Client: The surface this minibinder covers is a patch of helices and loops, rich in lysine and arginine, on 50S ribosomal protein L22.

The target is: MKKITGSNYKKDKLYPTVARAVAEIMKTEDAVTPIDVLMRMNRIDKKAYEDWRFGRIPYLEKVFLGSLGKANRILRILRLHAESLQLVPSQSVYRKWGKGKKRIILRFSKSGHPNLEKAYSTHYLIKSRMKKLPNQSSTTSTPNPQRPTSAHSPGS

The starting binder is: QRAREQRRLFRRFRRLLRRFERETERGYERLRSIRSIEELDDLYDAVIDAYDEAGQVMERLGPSPELDYLARQKEEINEDVHRRFRRRRERL

Structure prediction before any mutation:
Amino acid sequence: MKKITGSNYKKDKLYPTVARAVAEIMKTEDAVTPIDVLMRMNRIDKKAYEDWRFGRIPYLEKVFLGSLGKANRILRILRLHAESLQLVPSQSVYRKWGKGKKRIILRFSKSGHPNLEKAYSTHYLIKSRMKKLPNQSSTTSTPNPQRPTSAHSPGS
Amino acid sequence: QRAREQRRLFRRFRRLLRRFERETERGYERLRSIRSIEELDDLYDAVIDAYDEAGQVMERLGPSPELDYLARQKEEINEDVHRRFRRRRERL
């Protein structure tokens, strides 16, 4: 399989579907997240995402529908596409929802490889919806379930 | 000329939609006998690739009542595919 690069990623079969997912998310959300993209691509459903967020599933890729090679390609295309749109990458931390030890950090990939964990947890911020940046400190990710991510939105 | 291109794209969309339907039927036939998550995921990839390909052509079409009808059918099939493959995967 040909390596996906900044010069060829738009020619990949998956590119149009990733680009559409990104465009739809940008209509209603302040950031594009890999999980939102995967949900709009019919790769992870809301129940599976919630099961993972409540710690019922050991890693997110366990509930990814399709080959993990496809998951890796989607993540790479998303990064390159977000870069081409000048979205701002921001590292986020996904913690377990629910009672008890809310400090537990959720795992994304089957392998646990740091590059994959970074890819899944990178949010792509839309500049026009960011506050002006007197302080751009590394705010970590979401609190409890009452904070919406676009991962809970049905498709458009 | 533009009308000709729209008619050509619509015929291609219908062909791709029929292929998506056929891949779905093949997927449902195999779904009960699959015993590994890897095989299930490969099968789902094939079905969703067909769905995506039809969607890519559909996005280039202008609006019409016939397109709206077929688009709804495509989405209803996709929702059923997603549900069945999800449930089977949970049992593996």
């Amino acid at each position: 399989m040909k390596k996906i690069t900044g010069s060829n990623y738009k020619k990949d079969k998956l590119y149009p579907t990733v680009a559409r997912a990104v465009a739809e998310i940008m209509k209603t959300e302040d950031a594009v997240t890999p999980i939102d993209v995967l949900m709009r691509m019919n790769r992870i459903d809301k129940k599976a995402y919630e099961d993972w967020r409540f710690g019922r599933i050991p890693y997110l890729e366990k509930v990814f529908l399709g080959s993990l090679g496809k998951a890796n390609r989607i993540l790479r295309i998303l990064r390159l596409h977000a870069e081409s749109l000048q979205l701002v990458p921001s590292q986020s931390v996904y913690r377990k929802w629910g009672k008890g030890k809310k400090r537990i950090i959720l795992r994304f990939s089957k392998s646990g490889h740091p590059n994959l964990e970074k890819a899944y947890s990178t949010h792509y911020l839309i500049k026009s919806r960011m506050k002006k940046l007197p302080n751009q400190s590394s705010t970590t990710s979401t609190p409890n379930p009452q904070r919406p991510t676009s991962a809970h939105s049905p498709g458009s | 000329q533009r009308a000709r291109e729209q008619r050509r794209l619509f015929r291609r969309f219908r062909r791709l939609l029929r292929r998506f339907e056929r891949e779905t039927e093949r997927g449902y036939e195999r779904l009960r006998s699959i015993r590994s998550i890897e095989e299930l995921d490969d099968l789902y990839d094939a079905v969703i690739d067909a769905y995506d390909e039809a969607g890519q052509v559909m996005e280039r079409l202008g609006p019409s009542p016939e397109l709206d009808y077929l688009a709804r059918q495509k989405e209803e099939i996709n929702e059923d595919v997603h549900r069945r493959f999800r449930r089977r995967r949970e049992r593996l």

Consultant: Every structure and change in binding here is predicted, not measured. Each candidate is compared with the parent, the best design so far.

Client: Does R89K make the binder bind better?

Consultant: Yes, predicted binding rises sharply. In binder helix 3, Arg89 hydrogen-bonds to the backbone of target Lys62 and Phe64 and rests against Val63 and Leu65. The smaller lysine bonds to the backbone of Glu61 and Phe64. The pose shifts, and binder Asp41 gains a salt bridge to target Arg43, so the benefit may be partly indirect. This becomes the parent.

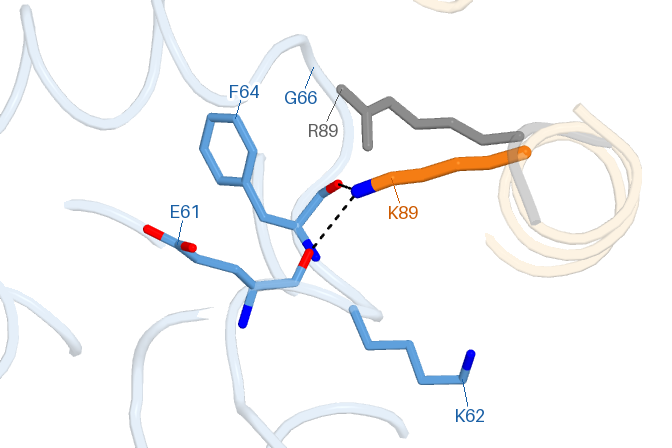
R89K beside target Glu61, Lys62, Phe64 and Gly66, with the old side chain gray, the new orange and target residues blue. Throughout, dashed lines are the polar contacts of just the one model drawn; only those that persist from model to model count as bonds in the text.

Client: Does the R86S candidate bind more tightly than the parent?

Consultant: No, modelled binding is far weaker. Arg86, in helix 3, pairs with target Asp51 and lies against Val63. Serine only grazes target Leu65 and is probably too short to replace those contacts.

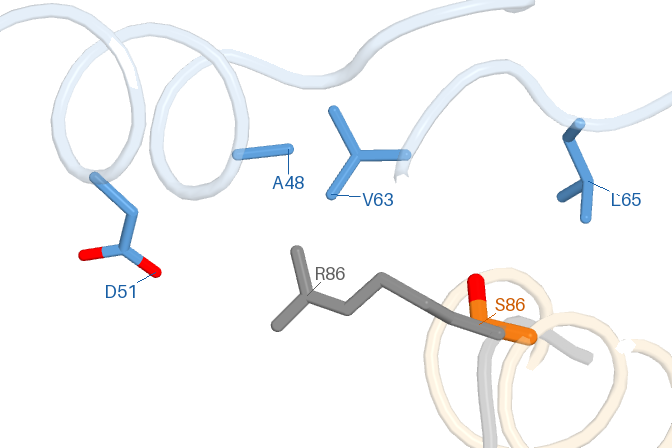
R86S with target Ala48, Asp51, Val63 and Leu65.

Client: True or false: D41F+Q56E+N78L+E90K changes binding very little.

Consultant: False; predicted binding deteriorates greatly, and no reliable pose emerges. In the parent, Asp41 of helix 2 pairs with target Arg43 and Lys70, and binder Asn78 bonds to target Asn42. Hydrophobic replacements cannot make those bonds, though no single mutation can be blamed.

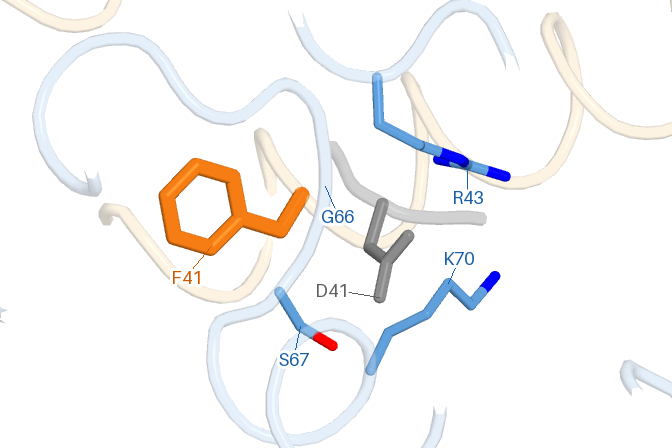
D41F with target Arg43, Gly66, Ser67 and Lys70.

Client: How do you rate D52P+Q56N+N78D+E90L?

Consultant: Very harmful, the predictions say. Binder Asp52 loses its salt bridge to target Arg20, and proline may distort helix 2. Binder Asn56 hydrogen-bonds to that arginine, Asp78 keeps the bond to target Asn42, and position 90 stays peripheral. Proline is a plausible but unproven cause.

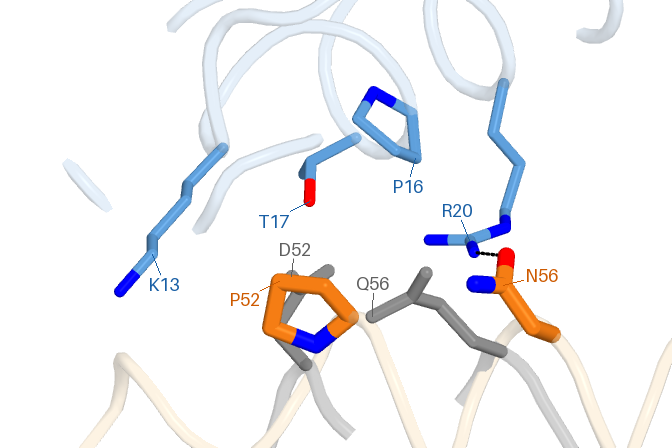
D52P+Q56N with target Lys13, Pro16, Thr17 and Arg20.

Client: Does D41N+D52Q+E59A+F85M improve binding?

Consultant: No, it is expected to bind far worse, and its placement is uncertain. Three acids that paired with target Arg43, Lys70, Arg20 and Arg40 disappear, as does the ring against target Leu65. Losing so much negative charge may be costly on this basic surface.

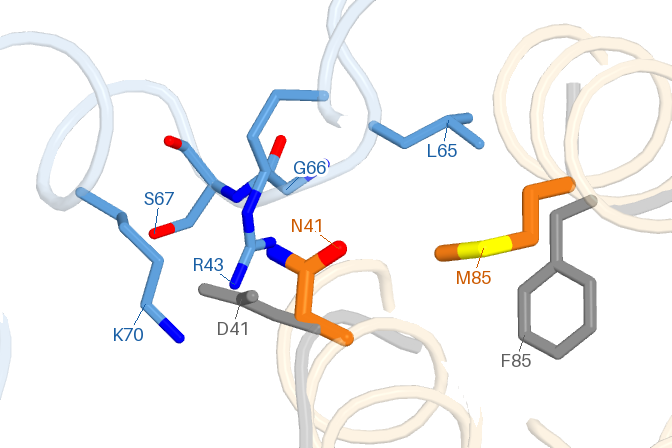
D41N+F85M with target Arg43, Leu65, Gly66, Ser67 and Lys70.

Client: Does R86Q tighten binding?

Consultant: No, computed binding is essentially unchanged, so the parent stays. Glutamine gives up the salt bridge to target Asp51 but still meets Val63 and bonds to the Lys62 backbone. Given serine's result, reach seems to matter more here than charge.

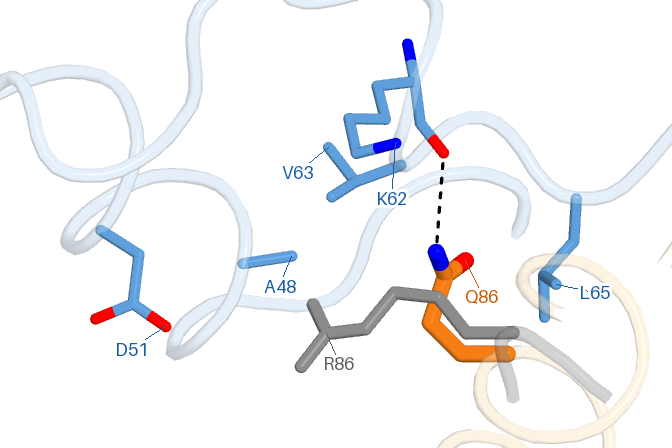
R86Q with target Ala48, Asp51, Lys62, Val63 and Leu65.

Client: True or false: E59A makes little difference.

Consultant: False; predicted binding improves. Glu59, in helix 2, pairs with target Arg40 but also sits near the like-charged Glu24. Alanine merely brushes target Arg20. Relief of repulsion may outweigh the lost bridge, although the pose also shifts, restoring binder Asp45's contacts with target Gly66 and the Ser67 backbone. E59A is carried forward.

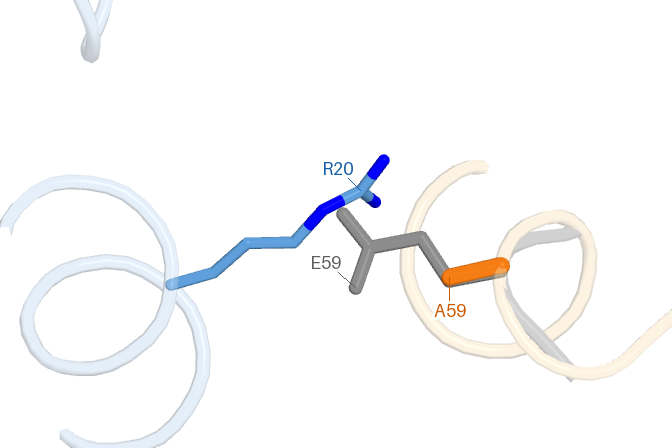
E59A with target Arg20.

Client: Rate Q56D as a modification.

Consultant: Strongly harmful to predicted binding. Gln56, in helix 2, leans on target Pro16 and hydrogen-bonds to Thr17. Aspartate finds no lasting partner as the binder shifts, perhaps because it falls short in this particular pose.

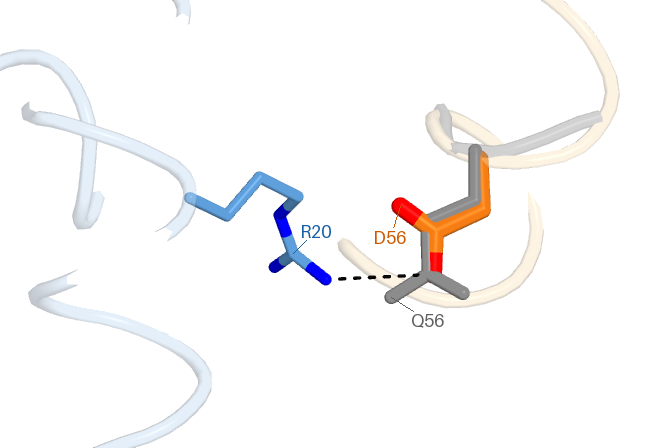
Q56D with target Arg20.

Client: Does E79N make it bind better?

Consultant: No, modelled binding stays about the same. Neither side chain at this helix 3 position steadily engages the target, which probably explains the indifference. The mutation is not kept.

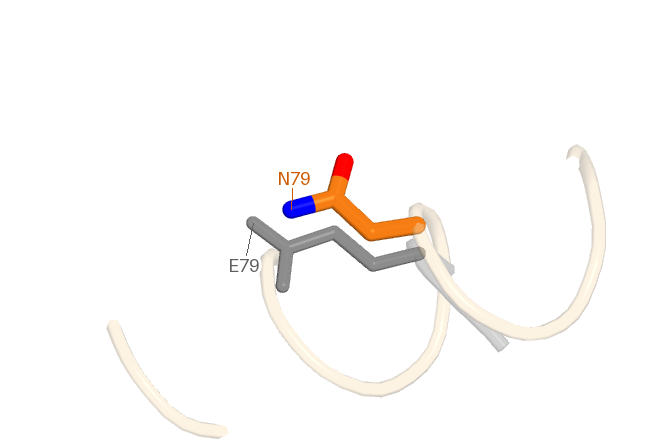
E79N, with no target residue near enough to draw.

Client: Does the N78K candidate bind more tightly?

Consultant: No, predicted binding is weaker. Lysine keeps the hydrogen bond to target Asn42 and adds packing there, so local contacts don't explain the decline. Elsewhere, binder Asp45 loses its hold on target Gly66 and the Ser67 backbone while binder Asp41 changes partners.

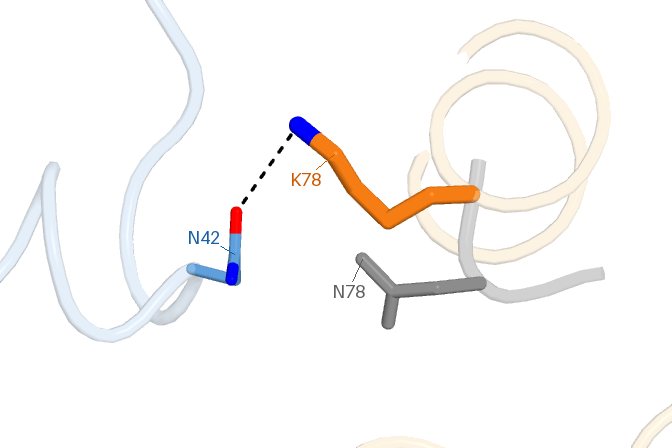
N78K with target Asn42.

Client: True or false: D41N+Q56D+N78K+H82Q changes binding very little.

Consultant: False; computed binding improves, and this becomes the parent. Binder Asp56 now contacts target Pro16, hydrogen-bonds to Thr17 and forms a salt bridge with Arg20. Binder Lys78 and Gln82 both bond to and press against target Asn42, though His82's contacts with target Asp45 and Leu65 are gone. Binder Asn41 lies along target Gly66 and Ser67 without the earlier backbone bond, and binder Asp49 gains a bridge to target Arg43.

Q56D and N78K each hurt alone, so their effects appear to depend on context. The credit belongs to the combination.

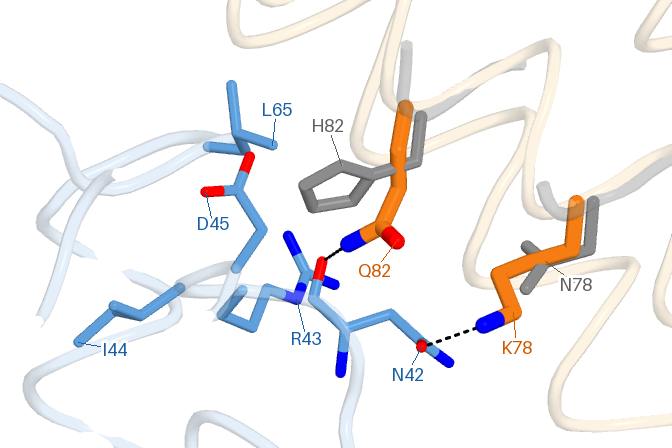
H82Q+N78K with target Asn42, Arg43, Ile44, Asp45 and Leu65.

Client: What is your rating of D45N+D49A+Q82N+R86A?

Consultant: Predicted to be very harmful, with no dependable pose. In the parent, binder Asp45 and Asp49 both pair with target Arg43, the latter also with Lys70, while binder Arg86 pairs with target Asp45. Removing these charges and shortening a partner of target Asn42 probably strips too many anchors at once.

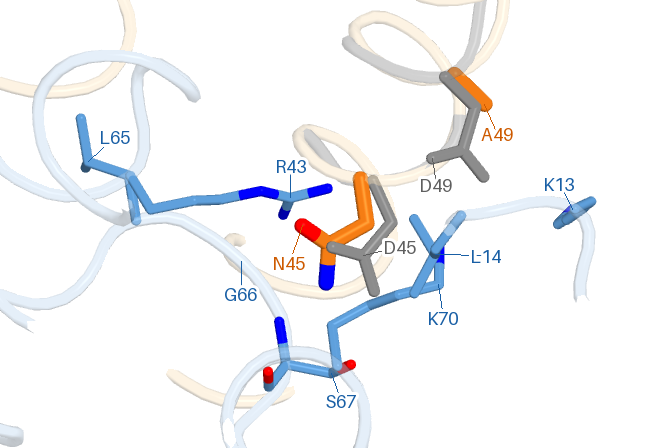
D45N+D49A with target Lys13, Leu14, Arg43, Leu65, Gly66, Ser67 and Lys70.

Client: Does Q1S help binding?

Consultant: No, expected binding is about the same, and the parent stays. This residue sits in a loop at the binder's tip, where neither glutamine nor serine makes lasting contact with the target.

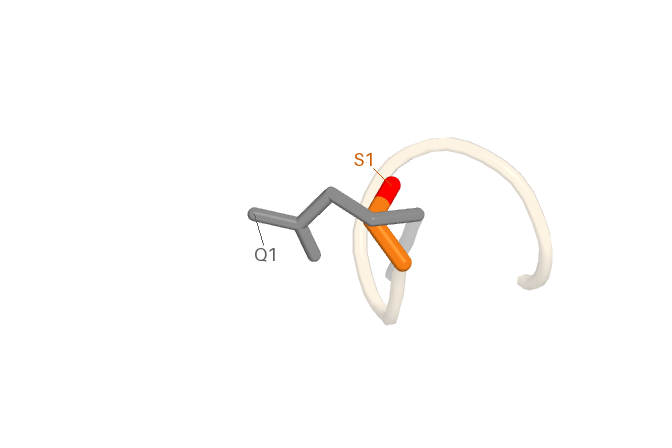
Q1S, with no target residue within drawing distance.

Client: Does D52E bind more tightly than the parent?

Consultant: No, modelled binding is weaker. Binder Asp52 rests on target Thr17. The longer glutamate keeps that contact, adding a salt bridge to target Arg20 and a hydrogen bond to Asn42. These gains don't explain the result, though competition for partners already held by other binder residues is conceivable.

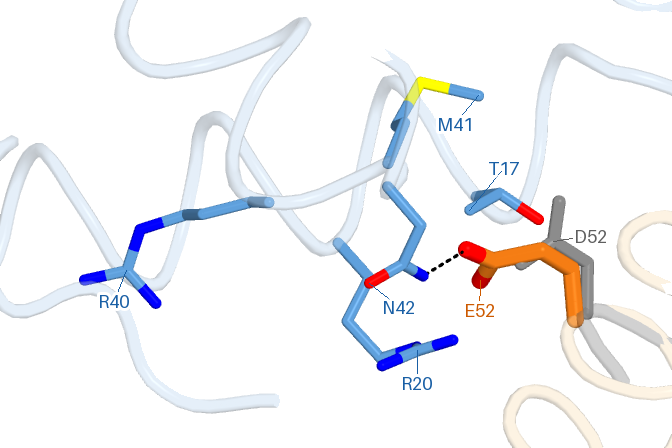
D52E with target Thr17, Arg20, Arg40, Met41 and Asn42.

Client: True or false: D45E hardly changes binding.

Consultant: False; predicted binding falls steeply. Binder Asp45 pairs with target Arg43 and bonds to both the backbone and side chain of Ser67. Glutamate pairs with target Lys70 instead and loses the bond to the serine side chain, while binder Asn41 and Tyr44 each lose a loop contact. Since the charge is unchanged, the extra length probably spoils the fit.

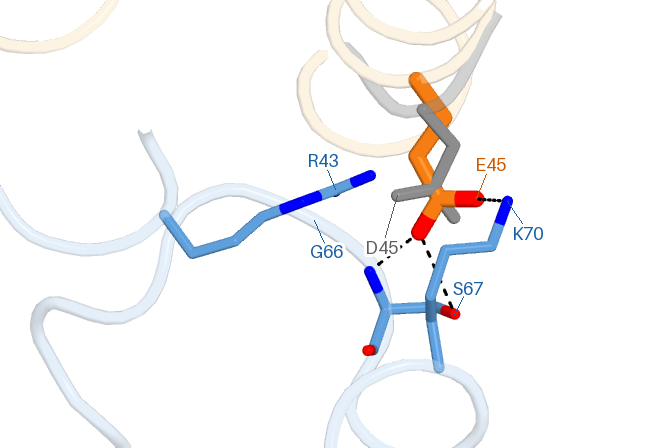
D45E with target Arg43, Gly66, Ser67 and Lys70.

Client: Rate N41V+Y44G+D45G+D52E.

Consultant: Most likely very harmful, going by the predictions. Binder Tyr44 bonds to the backbone of target Asn42 and covers Leu65 and Gly66, whereas glycine scarcely reaches Leu65. Binder Gly45 offers target Arg43 only a backbone bond. The pose shifts, with binder Val41 against target residues 63 to 65 and binder Glu52 pairing with target Arg43. Adjacent glycines may also loosen helix 2, but the effects cannot be separated.

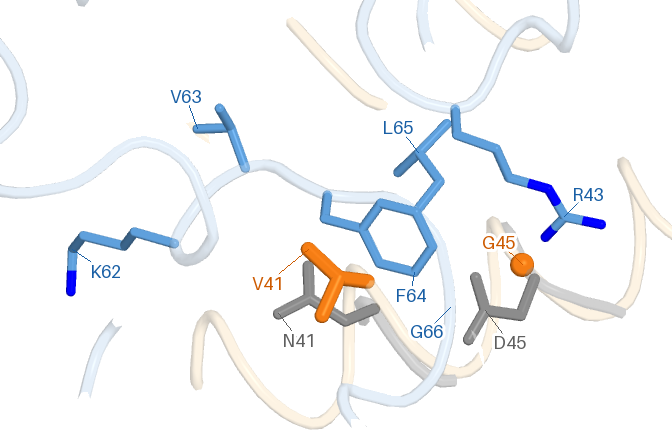
N41V+D45G with target Arg43 and Lys62 through Gly66.

Client: Which design comes out best overall?

Consultant: The one carrying D41N+Q56D+E59A+N78K+H82Q+R89K. It is predicted to bind far better than the start, with a confidently modelled interface.

Its sequence is: QRAREQRRLFRRFRRLLRRFERETERGYERLRSIRSIEELNDLYDAVIDAYDEAGDVMARLGPSPELDYLARQKEEIKEDVQRRFRRRKERL

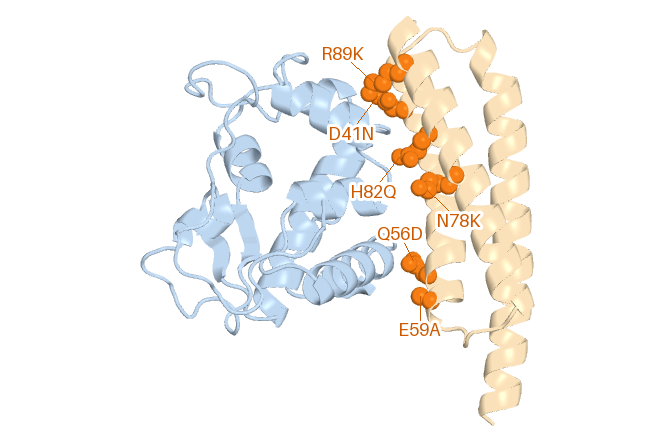
The final complex, with the target pale blue, the binder pale orange and side chains that differ from the start as orange spheres.

Client: So what does this target want from a binder?

Consultant: The predictions favor short acids along helix 2: Asp45 against target Arg43 and Ser67, Asp49 between target Arg43 and Lys70, and Asp52 on target Thr17. Binder Tyr44 and Asn41 cover the loop around target Gly66. At binder position 59, near an acidic target residue, alanine is preferred to glutamate.

On helix 3, they favor lysine at 89 for the backbone of target Phe64, a long polar side chain at 86, and hydrogen-bonding groups at 78 and 82 for target Asn42. Binder Lys78, like the Asp56 that engages target Arg20, is favored only within the combination that includes Asn41 and Gln82.

They disfavor lengthening binder Asp45 or Asp52, shrinking position 86 to serine, and combinations that remove several salt bridges or put proline or glycine into helix 2.